# Design review: a minibinder against Verrucomicrobiota peptide deformylase

Target, peptide deformylase from Verrucomicrobiota (possibly one domain of it): MTLRVTRYGEPVLRQTGKRIERFDDELKQLAADMIETMRAEDGVGLAAQQIGRALLLFVVDVSMLPPEDLDYDLDGKRPPIELIMPMALVNAQVKILPGRTATGEEGCLSFPGVRGDVTRPLSVEVSYQDLDGAPHHLRASGWFARVLQHEFDHTQGVLFIDHFSSRQLRNAETKLKQLKRAARQRQKEETPENSSEQGA

Starting design, a 74-residue minibinder: SEAFEIAELLRKDKDPKRVKARVARNAEFIIEHSDNPAIVAEARRKYEAFLAAGPTDLEPIARMLLEIRRLFYQ

In silico complex, binder last:
């Protein structure tokens, strides 16, 4: 089932995700719905906050790039990217590896019409659990590392615009205000008094 | 559903020959690198039966692709 993607201005996007303790069918169904939603929106990643849930959960699929353009190691090995994607990461923790940063253009499904350059560490290690709760260790560099950091930030209530310079924020200000205004209007329509089955 | 999972795995490429190559790469990775002997044995058994059957139609090839992925995540 596709889920509604939250937009900038909705409070859940600023919430730190709660740790997941139950690795049950409900979690697997939620991850499946997130993957379906990510696909329908042509995204490469989606965090639980973007579907209205403050959880330490995100999904990614970076298999659109040729394997030779992806730099990664999973549990000391390099499985084919098509075997591991789409990937669900539960209770992730990110460790920045020493080395260079890279600047790349980012956008986000929660920020329609907003794009900008973001500087991030080139390489990270991600310790996470799969949907069965088994522990894994992922090292990634480059674009894959960027996607992982972007999605992890969502689970911490951090948005890619938090990395913008003052100039970038000024340039995006009108669109960001429009998004926040639309979110406030939607929240007013979805309050308990207004959301009591007012649709058709 | 299983049909939805198969459609997802085939989203980028539905050419039976290239999907069969994916099956081979994925199965060989599990056989060579899994630390679980039961998973290795099951992957080997499934892949050997797949080769012996020699399917050319997309549906049985894609079903094997899904089965191999399930072994990896098991």
């Amino acid at each position: 089932m596709t889920l509604r993607v939250t937009r900038y201005g909705e409070p859940v996007l600023r919430q730190t995700g709660k740790r997941i303790e139950r690795f049950d069918d409900e979690l697997k169904q939620l991850a499946a719905d997130m993957i379906e939603t990510m696909r329908a929106e042509d995204g490469v990643g989606l965090a639980a906050q973007q579907i209205g849930r403050a959880l330490l959960l995100f999904v990614v699929d970076v298999s659109m790039l040729p394997p030779e353009d992806l730099d990664y190691d999973l549990d000391g090995k390099r499985p084919p990217i098509e075997l591991i994607m789409p990937m669900a990461l539960v209770n992730a923790q990110v460790k920045i590896l020493p080395g260079r940063t890279a600047t790349g253009e980012e956008g986000c499904l929660s920020f329609p019409g907003v794009r900008g350059d973001v500087t991030r560490p080139l390489s990270v290690e991600v310790s996470y659990q799969d949907l069965d709760g088994a522990p894994h260790h992922l090292r990634a560099s480059g674009w894959f590392a960027r996607v992982l950091q972007h999605e992890f930030d969502h689970t911490q209530g951090v948005l890619f615009i938090d990395h913008f310079s003052s100039r970038q924020l000024r340039n995006a200000e009108t669109k960001l205000k429009q998004l926040k205004r639309a979110a406030r209007q939607r929240q007013k329509e979805e309050t308990p008094e207004n959301s009591s089955e007012q649709g058709a | 559903s299983e049909a939805f999972e198969i459609a997802e795995l085939l989203r980028k490429d539905k050419d039976p020959k290239r999907v069969k190559a994916r099956v081979a790469r994925n199965a060989e990775f599990i056989i060579e690198h899994s630390d679980n002997p039961a998973i290795v044995a099951e992957a080997r058994r499934k892949y050997e039966a797949f080769l012996a059957a020699g399917p050319t139609d997309l549906e049985p090839i894609a079903r094997m692709l899904l089965e191999i992925r399930r072994l990896f995540y098991q």

The starting site centred on target Lys77 to Pro86, a stretch of loop and short helix that faced the binder's second and fourth helices. The binder's first helix and following loop lay by a target helix carrying Glu36 and Arg39. Every structure and binding outcome described here was computed, not measured.

## 1. Lys12

The first mutant had asparagine in place of Lys12, a binder loop residue that lay against target Met64 and near the like charge of target Arg39. From what the model said, this likely enhanced binding, and it became the running best.

Asn12 only grazed target Ser63, and several contacts shifted elsewhere. Relief of charge repulsion may have helped in this setting.

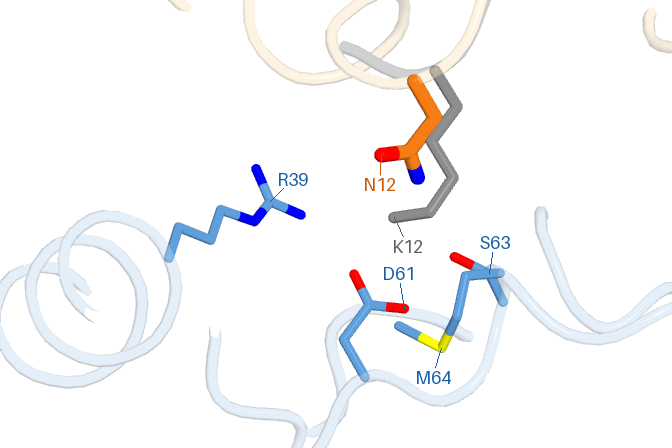
Asparagine (orange) in place of Lys12 (gray), with target Arg39, Asp61, Ser63 and Met64 in blue. These views use one predicted model apiece and draw its polar contacts as dashes; the text counts only contacts that most of the models share.

## 2. Phe29 and Arg69

This mutant combined glutamine in place of Phe29 with leucine in place of Arg69. Phe29, on the second helix, had covered target Lys77 to Pro80; Arg69, on the fourth, had hydrogen-bonded to the backbone of target Glu82, Leu83 and Met85. The prediction marked it as probably a far worse binder, and it was dropped.

It could not be placed confidently on the target. Losing either the aromatic ring or the hydrogen-bond donors could have been responsible.

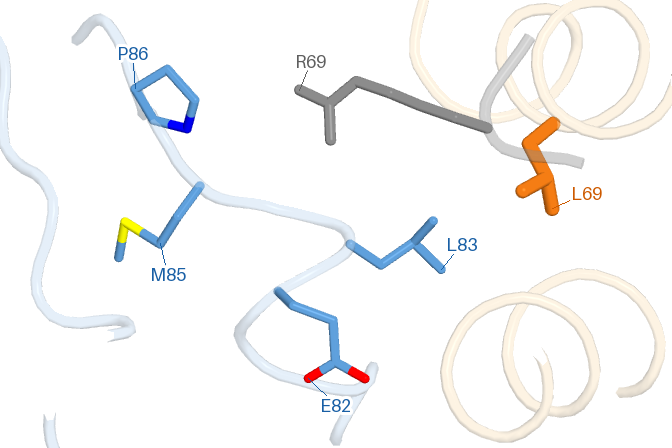
Leucine in place of Arg69, overlaid on the earlier pose, with target Glu82, Leu83, Met85 and Pro86.

## 3. Asn12

Threonine was tried in place of Asn12, which had just brushed target Ser63. This mutant was predicted to underperform the running best, so asparagine stayed.

Thr12 found no stable contact. Since both residues are neutral, charge alone could not explain this position; threonine's branched side chain may have suited the loop less well.

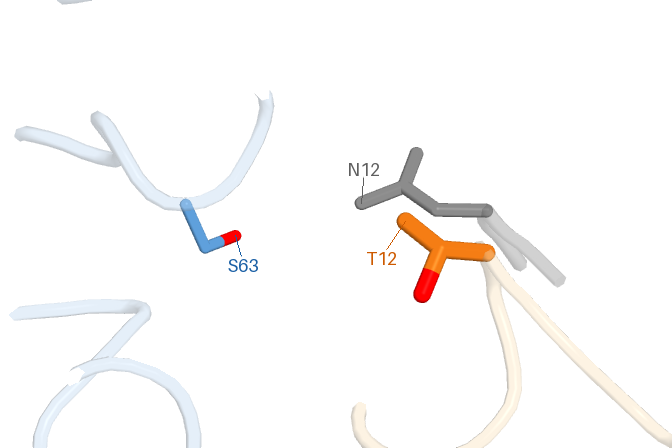
Threonine in place of Asn12, with target Ser63.

## 4. Phe4

Arginine went in place of Phe4, a first-helix residue that by then had no consistent target contact. According to the model, binding likely improved, and the mutation was kept.

Arg4 had no regular partner either, although binder Arg22 gained a salt bridge and Asn26 a hydrogen bond, both with target Glu82. Contacts at position 4 did not explain the gain.

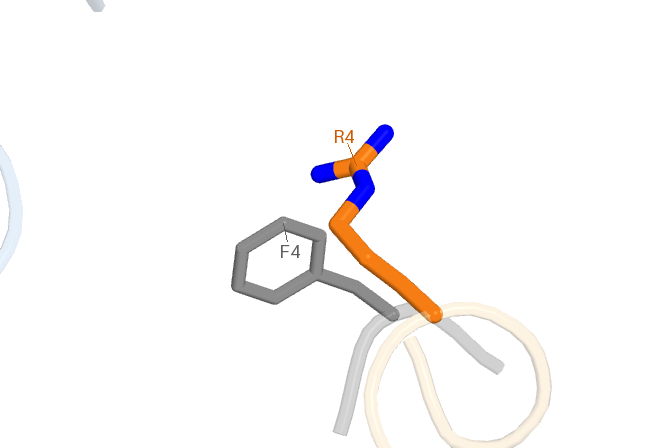
Arginine in place of Phe4, with no target residue close enough to draw.

## 5. Arg11 and Phe72

Isoleucines stood in place of both Arg11 and Phe72. Loop residue Arg11 had formed a salt bridge with target Asp61 while lying near target Arg39; Phe72, on the fourth helix, had nestled against target Pro79, Leu83 and Ile84. The computed verdict was probably much weaker binding, and neither mutation was retained.

No reliable pose emerged. Isoleucine may have filled the hydrophobic patch less fully than Phe72, but the two effects were not separated.

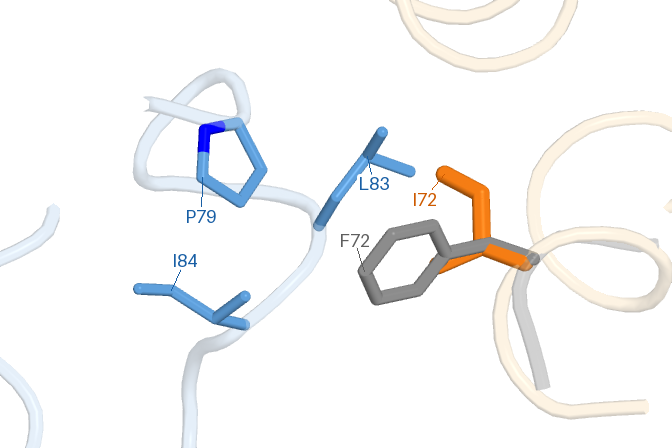
Isoleucine in place of Phe72, overlaid on the earlier pose, with target Pro79, Leu83 and Ile84.

## 6. Ile68

This mutant carried leucine in place of Ile68, a fourth-helix residue without a steady target partner. Its predicted standing was far below the running best, and it was set aside.

Leu68 scarcely reached target Leu83. Binder Phe29 lost contact with target Lys77, and binder Arg69 lost its bond to the backbone of target Glu82. Helix packing may have shifted, though these changes hardly explained so large a drop.

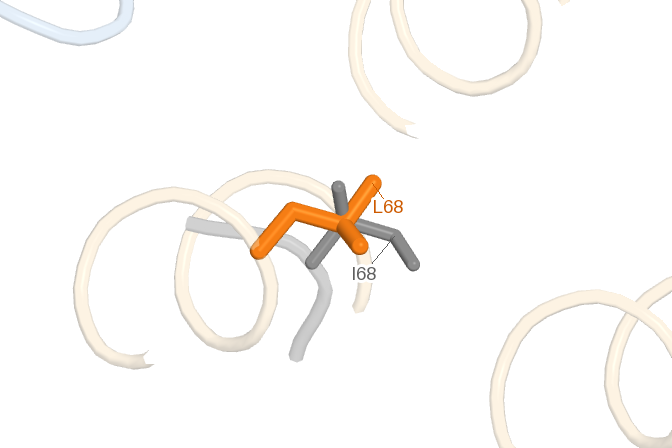
Leucine in place of Ile68, with no target residue near enough to show.

## 7. Asn26 and Phe29

Glutamate in place of Asn26 came with methionine in place of Phe29. Asn26 had hydrogen-bonded to target Glu82 and touched Leu83, while Phe29 had lain along target Lys77 to Pro80. The model indicated that the pair likely diminished binding greatly, and the running best stood.

The mutant had no convincing placement. Glutamate could have repelled target Glu82, and flexible methionine lacked the ring's flat face; either might have caused the loss.

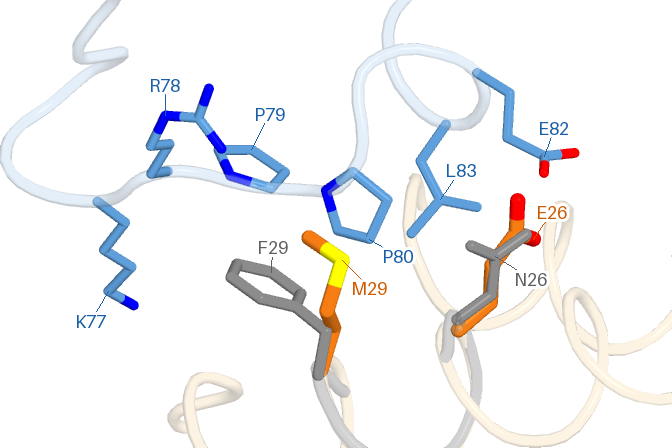
Glutamate in place of Asn26 and methionine in place of Phe29, overlaid on the earlier pose, with target Lys77 to Pro80, Glu82 and Leu83.

## 8. Phe72

Tryptophan was put in place of Phe72, which had contacted target Pro79, Leu83 and Ile84. The mutant was modelled as probably a much poorer binder and was discarded.

Of those contacts, Trp72 kept only target Leu83. The larger ring apparently fitted the patch badly, suggesting that shape mattered beyond aromatic character.

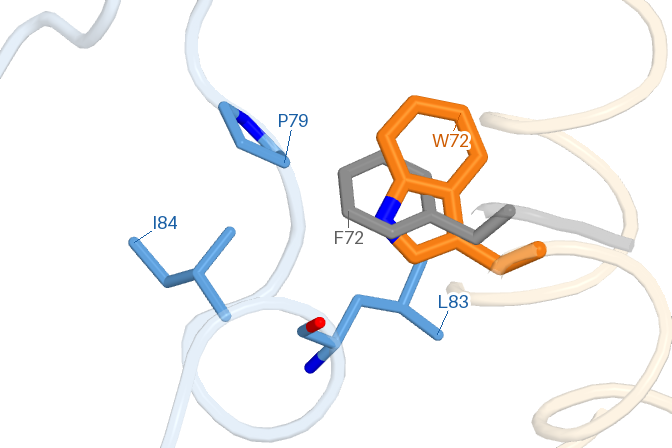
Tryptophan in place of Phe72, with target Pro79, Leu83 and Ile84.

## 9. Glu8 and Arg11

This mutant had leucine in place of Glu8 and glycine in place of Arg11. Glu8, on the first helix, had formed a salt bridge with target Arg39; Arg11 had sat near that same positive charge while pairing with target Asp61. The mutant was predicted to outperform the running best by a wide margin, and replaced it.

Leu8 settled against target Ala32, Ile35 and Glu36, with a backbone hydrogen bond to target Arg39, which Gly11 only skimmed. Binder Arg4 now reached target Ala32 and formed a salt bridge with target Asp33. Nonpolar packing and reduced repulsion plausibly seated the first helix better, though neither mutation was tested alone.

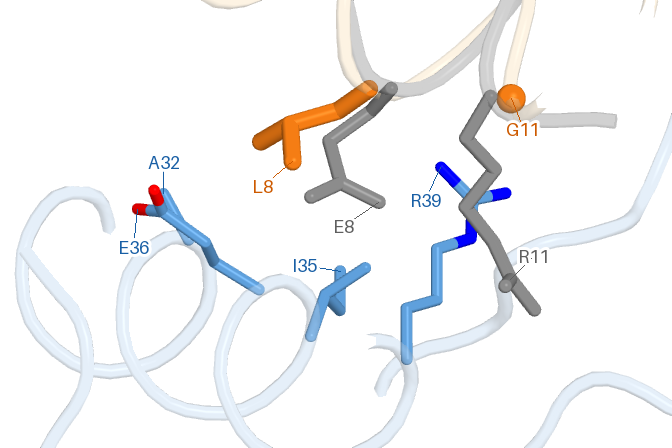
Leucine in place of Glu8 and glycine in place of Arg11, with the old binder overlaid on the new pose beside target Ala32, Ile35, Glu36 and Arg39.

## 10. Asn12

Lysine returned in place of Asn12, which now had no lasting target contact. From what the model said, this likely had little effect on binding, and Asn12 remained.

Lys12 formed a salt bridge with target Asp42. The altered neighbourhood may have removed lysine's earlier penalty, and surface salt bridges often add little.

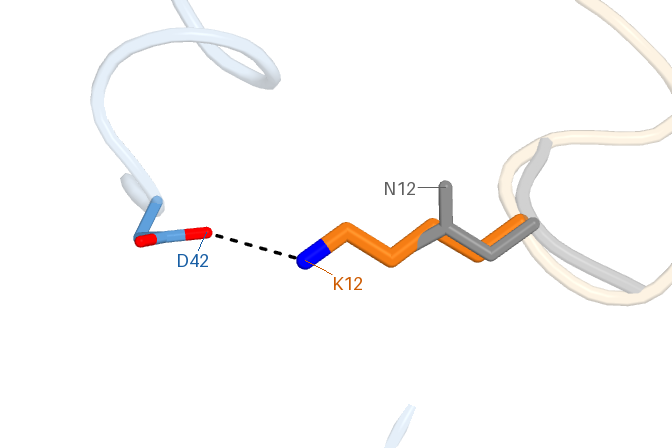
Lysine in place of Asn12, with target Asp42.

## 11. Phe29

Isoleucine was tried in place of Phe29, whose ring had spanned target Lys77, Arg78, Pro79 and Pro80. The prediction labelled it probably a far weaker binder, and phenylalanine was kept.

No trustworthy pose was found. This single mutation suggested that hydrophobicity was insufficient here: a flat ring can lie against prolines in a way that a branched side chain cannot.

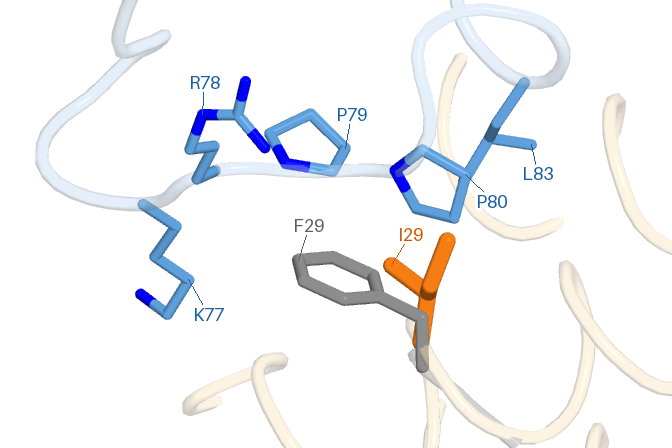
Isoleucine in place of Phe29, overlaid on the earlier pose, with target Lys77 to Pro80 and Leu83.

## 12. Arg4 and Asn26

Lysine in place of Arg4 accompanied serine in place of Asn26. Arg4 had touched target Ala32 and formed salt bridges with target Asp33 and Glu36; Asn26 had rested on target Leu83. The pair was computed to trail the running best and was not carried forward.

Ser26 still met target Leu83, but Lys4 held no steady contact. Arginine's broader charged group may have spanned the two acids better, although a cost from serine could not be excluded.

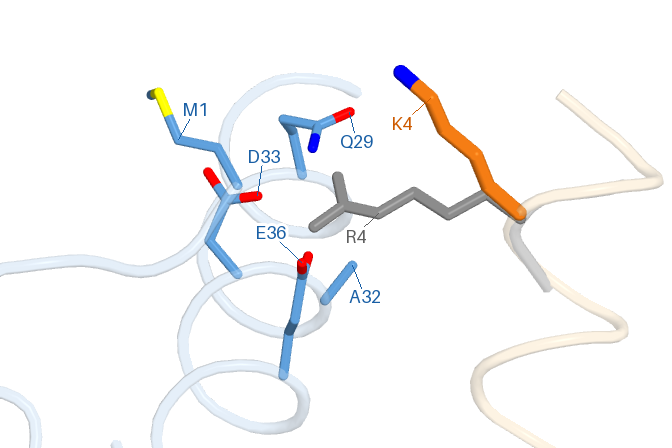
Lysine in place of Arg4, with target Met1, Gln29, Ala32, Asp33 and Glu36.

## 13. Arg22 and Arg69

This mutant had glutamine in place of Arg22, which had leaned on target Glu82, and tyrosine in place of Arg69, which had bonded to the backbone of target Leu83, Met85 and Pro86. By the model's account, binding likely fell sharply, and both mutations were rejected.

Gln22 preserved its contact, whereas Tyr69 merely brushed target Leu83 and Pro86. The lost backbone bonds were the likelier cause, though this pair did not isolate them.

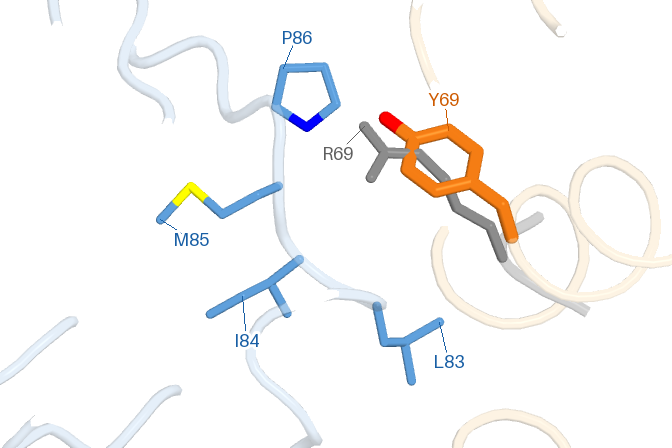
Tyrosine in place of Arg69, with target Leu83, Ile84, Met85 and Pro86.

## 14. Arg69

Asparagine alone went in place of Arg69, the partner of the target backbone at Leu83, Met85 and Pro86. The computation rated it probably a much worse binder, so arginine stayed.

Asn69 touched target Leu83 but made none of those hydrogen bonds. It presumably lacked the reach and multiple donors that let arginine engage several carbonyls at once.

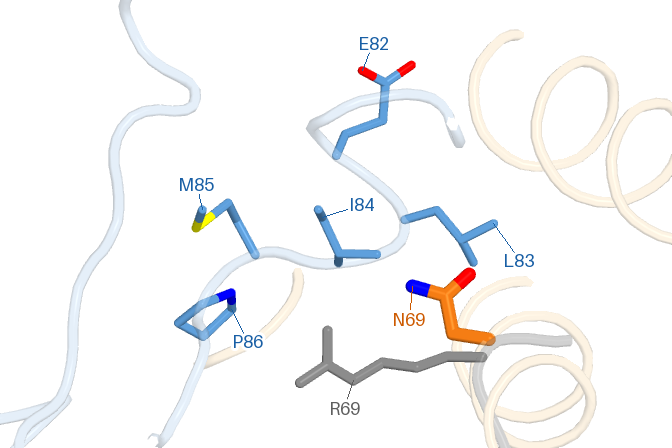
Asparagine in place of Arg69, with target Glu82 to Pro86.

## 15. Lys17 and Ile68

Glutamate in place of Lys17 was paired with leucine in place of Ile68. Lys17, on the second helix, had no regular target contact, and Ile68 had only grazed target Leu83. The mutant was predicted to outperform the running best, and both mutations were adopted.

Neither new residue engaged the target more closely, but binder Ile30 now met target Leu83, and binder Arg69 added a bond to the backbone of target Ile84. Leu68 had fared badly in mutant 6, so Glu17 or the intervening mutations may have made the difference.

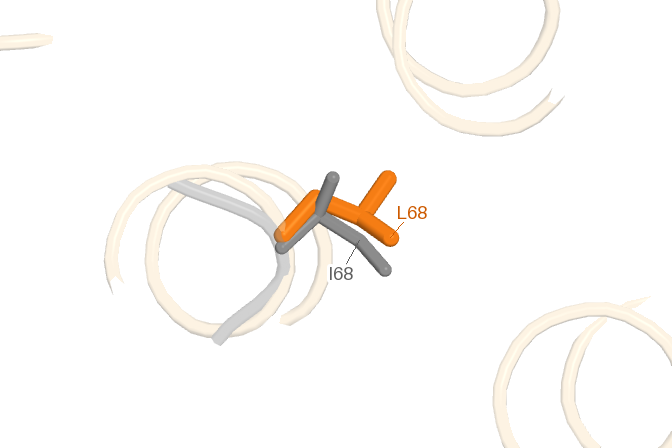
Leucine in place of Ile68, with no target residue within drawing range.

## 16. Phe29 and Phe72

This mutant had tryptophan in place of Phe29 and serine in place of Phe72. Phe29 had covered target Lys77 to Pro80, and Phe72 target Leu74, Pro79, Leu83 and Ile84. The model suggested that binding likely weakened greatly, and the running best was unchanged.

Trp29 kept the loop contacts, reached target Leu83 and hydrogen-bonded to the backbone of target Arg78. Ser72 retained only target Leu83. Uncovering the hydrophobic patch probably dominated, leaving the value of Trp29 alone unknown.

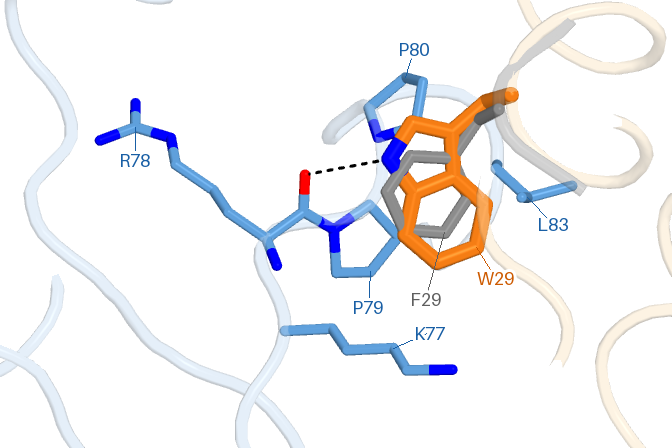
Tryptophan in place of Phe29, with target Lys77 to Pro80 and Leu83.

## The best design and what the target wanted

Mutant 15 was the best overall: SEAREIALLLGNDKDPERVKARVARNAEFIIEHSDNPAIVAEARRKYEAFLAAGPTDLEPIARMLLELRRLFYQ

It differed from the start at Arg4, Leu8, Gly11, Asn12, Glu17 and Leu68. It was predicted to be a far better binder, with a confidently modelled interface.

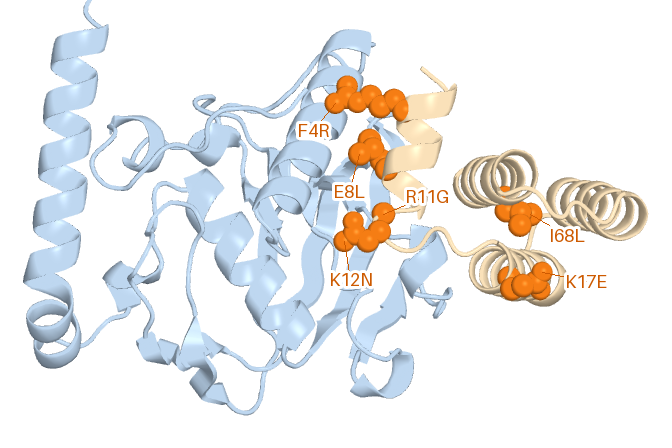
The final complex, with the target pale blue, the binder pale orange and side chains that differ from the start as orange spheres.

The predictions favored three binder anchors: phenylalanine at 29 along target Lys77 to Pro80, arginine at 69 bonding to the backbone of target Leu83 to Pro86, and phenylalanine at 72 on target Leu74, Pro79, Leu83 and Ile84. At the target's Ala32 to Arg39 helix, they favored binder Leu8 together with Gly11, plus Arg4 facing target Asp33 and Glu36. Asparagine was a sound choice at binder position 12, while Leu68 depended on context.

The predictions argued against crowding positive charge near target Arg39 and, most strongly, against replacing an anchor. Every mutant that altered one was predicted to bind far worse, even when the new side chain was still hydrophobic or aromatic.